A nanobody against a HEPN domain protein from Alcaligenaceae

A tryptophan was the only aromatic residue in the site we will look at today, a mostly helical, glutamate-rich surface on a HEPN domain-containing protein from Alcaligenaceae. All the structures and binding effects you will meet here came from computation rather than measurement.

Here is the target: MQAWLRDSVGKLNDSGLAQATISTRLSAAYDAIFSGALALINAQGYRVDASEGHHKIAIEILASSLGYTEIQHEELQVVRESRNQRYDGRPPSELQVKEAREWAQRTLQDVCHWFEKRHPDLLKK

And here is the starting binder, a nanobody: QVQLVESGGGLVQAGGSLRLSCAASGFTFSDYAMGWYRQAPGKEREFVAAIRLSAGRTYYADSVKGRFTISRDNAKNTVYLQMNSLKPEDTAVYYCAVFPPTADYSGGDADYWGQGTQVTVSS

The two are predicted to dock like this:
Amino acid sequence: MQAWLRDSVGKLNDSGLAQATISTRLSAAYDAIFSGALALINAQGYRVDASEGHHKIAIEILASSLGYTEIQHEELQVVRESRNQRYDGRPPSELQVKEAREWAQRTLQDVCHWFEKRHPDLLKK
Amino acid sequence: QVQLVESGGGLVQAGGSLRLSCAASGFTFSDYAMGWYRQAPGKEREFVAAIRLSAGRTYYADSVKGRFTISRDNAKNTVYLQMNSLKPEDTAVYYCAVFPPTADYSGGDADYWGQGTQVTVSS
């Protein structure tokens, strides 16, 4: 259980490193979100691999599990899509990193609360 | 302290245009999403438009799509609502709102509201 939390916090910290490129920081913020999504999926008895189609599904499960609205779900899918946009000749911006980091912070908090309500023994220690 | 001051309301004939402004202070404007809500007499406050921090992503209520445009100027700490093709049903007090980036803008989850500006559209 705590492995996902350590990974998510570590990736969120990486997303704030001033010396890292914008693309690297954006990817790290997304990876923090994805780690929380995998934790929810695994806690519910499912598995997904890292393929792009499964990333979209993982974000859908994250939003559904946390009770996010359609607008919030759509914004999370925008973050997922943005991490690769430089390969299409569209370099990411500092504002995209800022938004992704805000989402990473929120989803981290909400996944922790999800576990506290449903699996409190997993957060003890 | 946070202040949101709307301006630009008034009386206009149907088919006309108005541009609302909302000057913001007391917080880091560029860190927040901004939006507009409106409230007609006897009705609940309803979502009109919202604008994100980055890339000009915007959201509109179906009733205003194609007629209203939200924009922001981070250098001036100001959000705008350009209202074209106004209809009598657009008559309301219009409120500026501040949201965390992760909020649901249509659900009324604003951190702060302005005092509002009256828009009246005559037939």
């Amino acid at each position: 259980m705590q492995a996902w939390l350590r990974d998510s916090v570590g990736k969120l910290n990486d997303s704030g490193l001033a010396q890292a490129t914008i693309s690297t920081r954006l990817s790290a913020a997304y990876d923090a979100i994805f780690s929380g999504a995998l934790a929810l999926i695994n806690a519910q008895g499912y598995r997904v691999d890292a393929s792009e189609g499964h990333h979209k599904i993982a974000i859908e499960i994250l939003a559904s599990s946390l009770g996010y609205t359609e607008i919030q779900h759509e914004e999370l899918q925008v973050v997922r899509e943005s991490r690769n946009q430089r390969y299409d000749g569209r370099p990411p911006s500092e504002l995209q990193v800022k938004e992704a980091r805000e989402w990473a912070q929120r989803t981290l908090q909400d996944v922790c609360h999800w576990f506290e309500k449903r699996h409190p023994d997993l957060l003890k220690k | 302290q946070v202040q949101l001051v709307e301006s630009g309301g008034g009386l206009v004939q149907a088919g006309g245009s108005l541009r609302l402004s909302c000057a913001a202070s007391g917080f880091t404007f560029s860190d927040y999403a901004m939006g507009w809500y409106r409230q007609a007499p006897g009705k609940e406050r309803e979502f009109v438009a919202a604008i994100r921090l980055s890339a000009g992503r915007t959201y509109y209520a179906d009733s205003v799509k194609g007629r209203f445009t939200i924009s922001r100027d981070n250098a001036k700490n100001t959000v705008y609502l350009q209202m074209n093709s106004l209809k009598p049903e657009d008559t309301a007090v219009y409120y500026c709102a501040v949201f965390p980036p992760t909020a649901d803008y249509s659900g009324g989850d604003a951190d702060y509201w302005g005092q509002g500006t009256q828009v009246t559209v005559s037939s």

Residues are numbered sequentially along each chain, not by an antibody scheme. At the outset, the binder's CDR1 reached target Lys98, its CDR2 met Glu75 and Glu99, and its CDR3 lay against the tryptophan, Trp103. Each mutant was built on the best design so far, which I will call the working design.

1. We began with Arg52 to Ser in the binder's CDR2, where the arginine formed salt bridges with target Glu75 and Glu99. The prediction was a far poorer binder than the working design. No reliable pose emerged. Presumably a short, neutral serine left those carboxylates without a partner they needed in this setting.

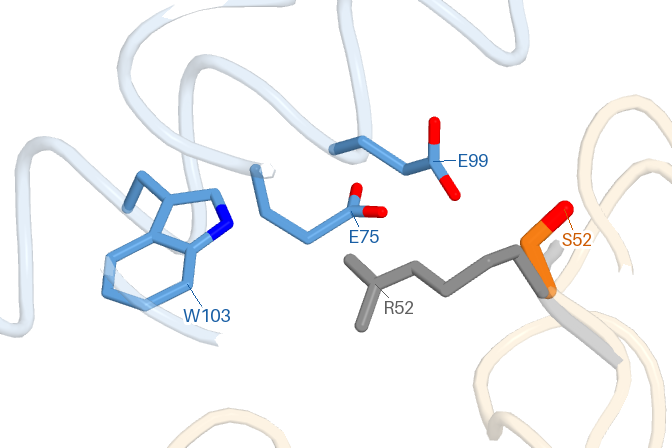
Arg52 to Ser, overlaid on the earlier design's pose, with the old side chain gray, the new one orange, and target Glu75, Glu99 and Trp103 blue. The close-ups each come from a single predicted structure, whose polar contacts are dashed; a bond that most other predictions lack is treated as absent in the text.

2. This mutant combined Ser54 to Asn with Pro101 to Asn. Binder Ser54 had a backbone hydrogen bond with target Glu99, and Pro101, in CDR3, rested against Glu102. The pair was predicted to be highly detrimental to binding. The complex could not be modelled with confidence, and we cannot say which asparagine was responsible.

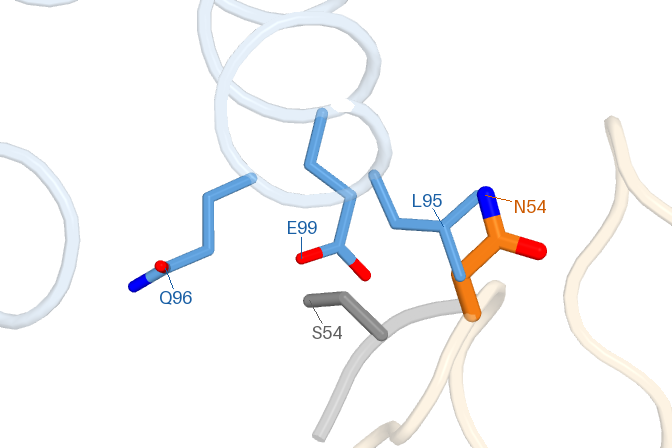
Ser54 to Asn, overlaid on the earlier pose, near target Leu95, Gln96 and Glu99.

3. Next came Arg52 to Asn, at the binder's bridge to target Glu75 and Glu99, together with Ala103 to Asp, where the alanine only grazed target Gln72 and Arg106. The complex was expected to form much less readily, and its geometry was uncertain. Removing a positive charge while adding a negative one may have suited this acidic surface badly.

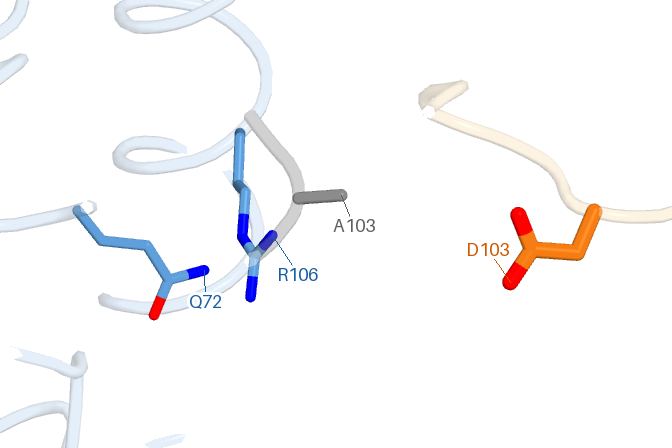
Ala103 to Asp, overlaid on the earlier pose, beside target Gln72 and Arg106.

4. Binder Thr102 lay against target Glu102, Trp103 and Arg106, while its backbone hydrogen-bonded to Gln72 and Arg106. Thr102 to Ser gave what was likely a much poorer binder, with no dependable pose. Serine keeps the hydroxyl but lacks the methyl group, so the branched shape probably mattered for filling this spot or steadying the backbone.

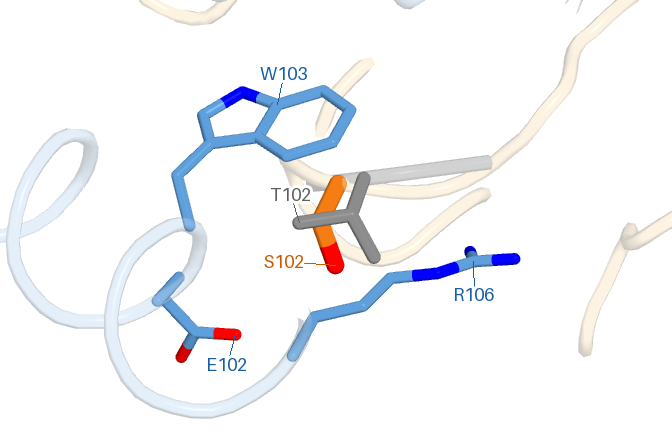
Thr102 to Ser, with target Glu102, Trp103 and Arg106.

5. Further along CDR3, the mutation was Asp104 to Gln, at a residue that leaned on target Thr69 and Gln72. It was computed to be strongly detrimental, and the binder found no convincing placement. The aspartate had no salt bridge to lose, so its contacts do not readily explain the result.

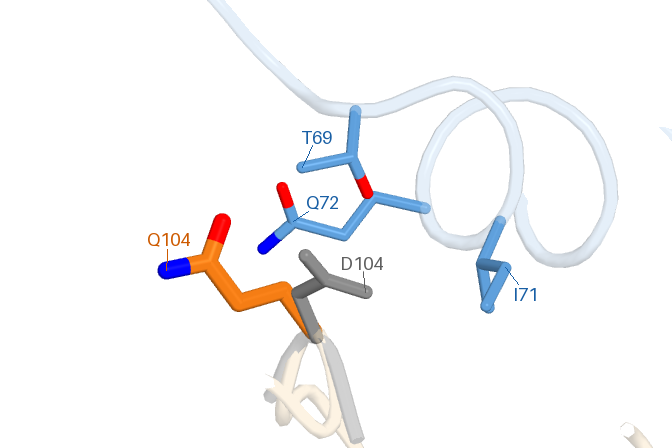
Asp104 to Gln, with target Thr69, Ile71 and Gln72.

6. With Thr102 to Phe, an aromatic ring replaced the binder threonine that sat against target Glu102, Trp103 and Arg106. The complex was predicted to form far less readily and had no trustworthy pose. A ring beside a tryptophan can be favorable, but since serine also fared badly, this space seemed to call for a close match in shape.

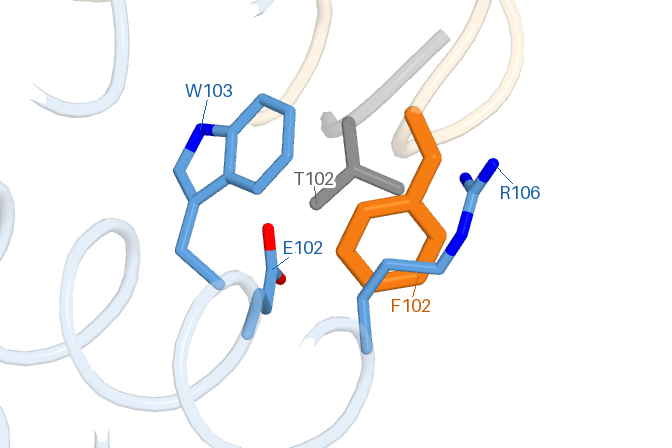
Thr102 to Phe, with target Glu102, Trp103 and Arg106.

7. Here Tyr59 to His accompanied Thr102 to Met. The CDR2 tyrosine touched target Ile71 and hydrogen-bonded to Glu75, and the threonine lay against Trp103 and its neighbors. This was likely a far poorer binder, with an unresolved pose. Given the other replacements at 102, methionine was a plausible cause, although the histidine was never tested alone.

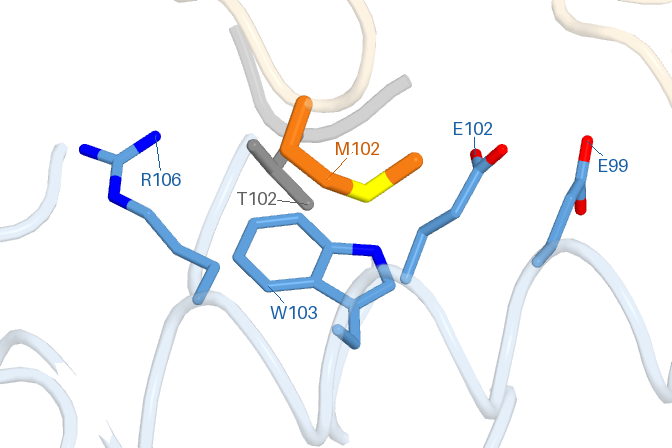
Thr102 to Met, with target Glu99, Glu102, Trp103 and Arg106.

8. Tyr59 to Arg changed that same binder tyrosine, with its contacts to target Ile71 and Glu75. The mutation was predicted to be beneficial, and this mutant became the working design. Arg59 formed salt bridges with Glu74 and Glu75, and binder Asp104 gained a contact with Ile71. A long, positive side chain was probably a good match for the adjacent carboxylates.

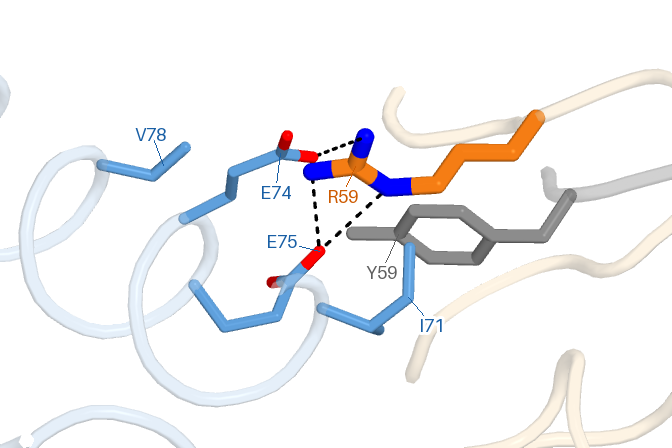
Tyr59 to Arg, with target Ile71, Glu74, Glu75 and Val78.

9. With Arg59 in place, Arg52 to Ser was paired with Pro100 to Asp. Binder Arg52 still bridged target Glu75 and Glu99, whereas Pro100 had no consistent contact. The complex was expected to form much less readily, and no clear pose was found. Losing the salt bridges, adding an acid or loosening CDR3 could each have contributed.

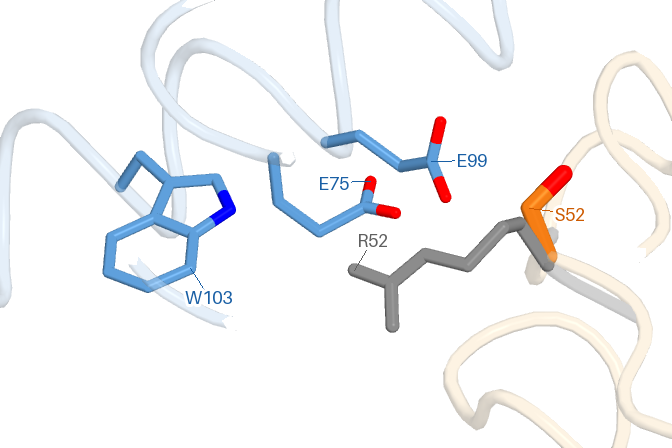
Arg52 to Ser, overlaid on the earlier pose, with target Glu75, Glu99 and Trp103.

10. Binder Tyr105, in CDR3, lay against target Ile71. Tyr105 to Asn yielded what was likely a much poorer binder than the working design, without a reliable pose. I would infer that a small, polar amide could not cover the hydrophobic isoleucine as the ring had.

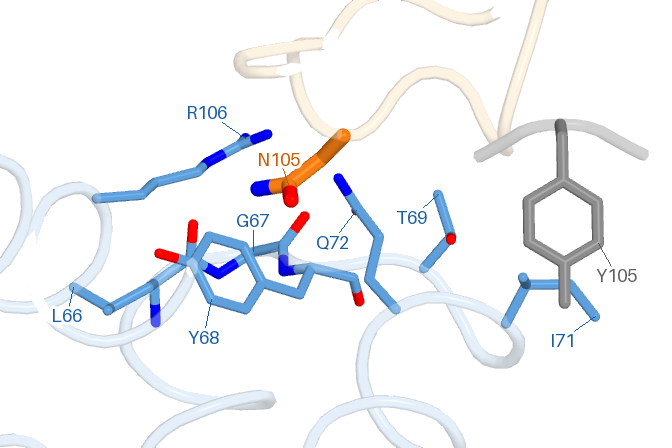
Tyr105 to Asn, overlaid on the earlier pose, near target Thr69, Ile71 and Gln72.

11. Thr102 to Phe was then tried in the Arg59 background. Besides its packing around target Trp103 and its backbone bonds, the threonine now had a side-chain hydrogen bond to Arg106. The mutation was predicted to be severely detrimental, leaving the pose uncertain. Phenylalanine could not supply that hydroxyl and was probably too bulky as well.

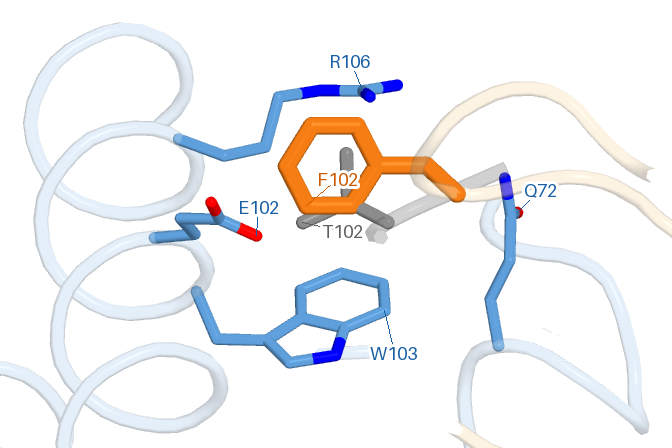
Thr102 to Phe, with target Gln72, Glu102, Trp103 and Arg106.

12. This mutant carried Ser30 to Asp, at a CDR1 residue that just brushed target Lys98, and Arg52 to Asn, at the partner of Glu75 and Glu99. The complex was computed to form far less readily and could not be placed with confidence. Every mutant so far that lacked Arg52 had fared this way, although the aspartate's share here was unknown.

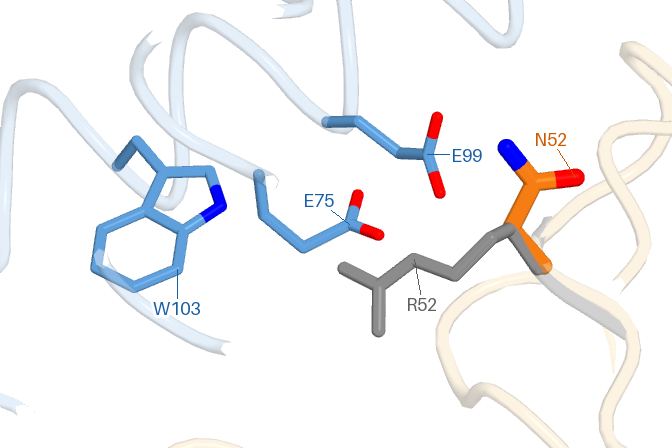
Arg52 to Asn, overlaid on the earlier pose, with target Glu75, Glu99 and Trp103.

13. Pro101 to Val replaced the binder proline that rested on target Glu102. The result was likely a better binder, and we carried it forward with Arg59. Val101 touched both Glu99 and Glu102, while Arg52 lost its salt bridge to Glu99. The branched, nonpolar side chain may have fitted better along the glutamates' carbon stems.

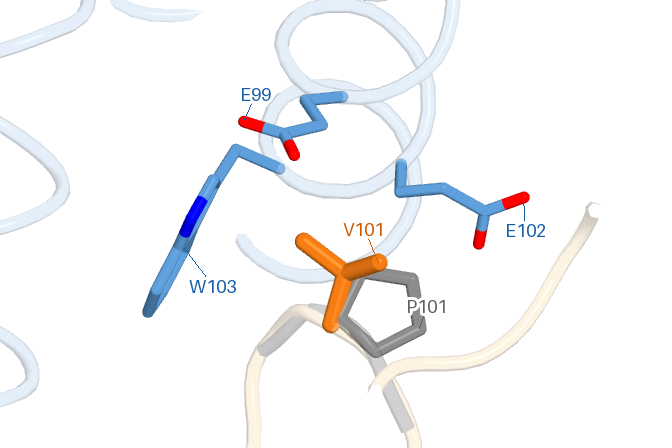
Pro101 to Val, with target Glu99, Glu102 and Trp103.

14. Now Arg52 to Ser was combined with Arg59 to Tyr. Binder Arg52 had a salt bridge to target Glu75, and Arg59 paired with Glu74 and Glu75. Together the mutations were predicted to be beneficial, giving a new working design. Ser52 made only glancing contact, while Tyr59 lay against Ile71, Glu74 and Glu75 and hydrogen-bonded to Glu75. Binder Tyr105 also reached Glu75, and Leu53 lost its contacts with Leu95 and Lys98 and its backbone bond to Glu99. Neither mutation can take the credit alone. Notice, though, that this sequence differed from mutant 1 only by Val101, which apparently made Arg52 dispensable.

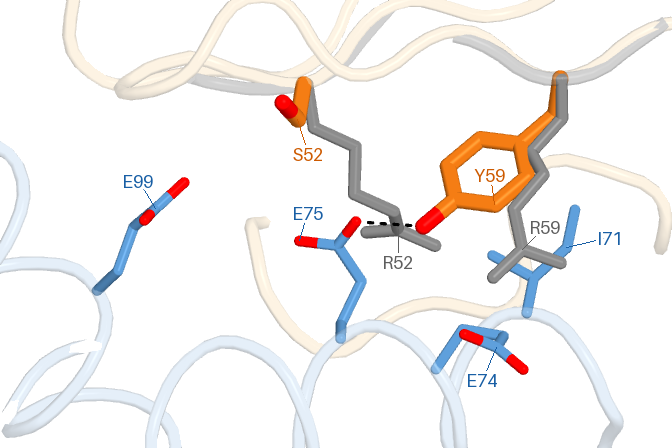
Arg59 to Tyr and Arg52 to Ser, with the old binder overlaid on the new pose, beside target Ile71, Glu74, Glu75 and Glu99.

15. Tyr105 to Thr changed the binder ring that now spanned target Ile71 and Glu75. The complex was expected to form less readily, so the working design stayed as it was. Thr105 scarcely reached Ile71 and no longer met Glu75. Like asparagine, it was probably too short to cover this patch.

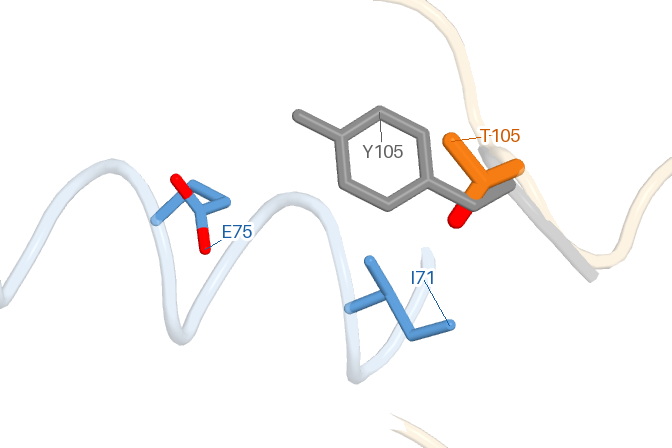
Tyr105 to Thr, with target Ile71 and Glu75.

The best design overall was mutant 14, which differed from the start by Arg52 to Ser and Pro101 to Val. It was predicted to bind far better than the starting nanobody, with a confidently modelled interface.

Its sequence was: QVQLVESGGGLVQAGGSLRLSCAASGFTFSDYAMGWYRQAPGKEREFVAAISLSAGRTYYADSVKGRFTISRDNAKNTVYLQMNSLKPEDTAVYYCAVFPVTADYSGGDADYWGQGTQVTVSS

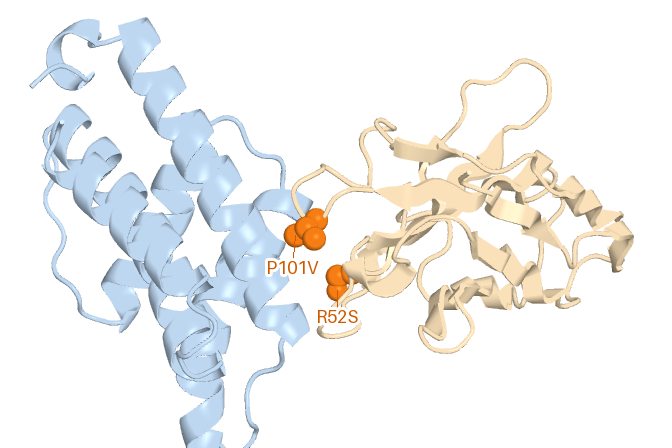
The whole final complex, with the target pale blue, the binder pale orange, and the side chains that differ from the start as orange spheres.

So what did this target want? In CDR3, the predictions favored a compact, nonpolar valine at binder position 101 against target Glu99 and Glu102, and threonine at 102, nestled against Trp103 and hydrogen-bonded to Gln72 and Arg106. They also favored aspartate at 104 beside Thr69 and Gln72, and a tyrosine ring at 105 over Ile71 and Glu75.

Elsewhere, the final model paired charges and hydroxyls with the target's charged residues. Binder Asp31 met Lys98 and Arg57 bridged Glu75 and Glu99, though neither was varied, while Ser54 hydrogen-bonded to Glu99. Position 59 suited a long side chain able to bond with Glu75: arginine was preferred alongside Arg52 and Pro101, and tyrosine served alongside Ser52 and Val101.

The predictions argued against making Thr102 smaller or larger, against glutamine at 104, and against shortening Tyr105. They also argued against removing Arg52 while position 101 was still proline, so a mutation disfavored in one background can deserve another look in the next.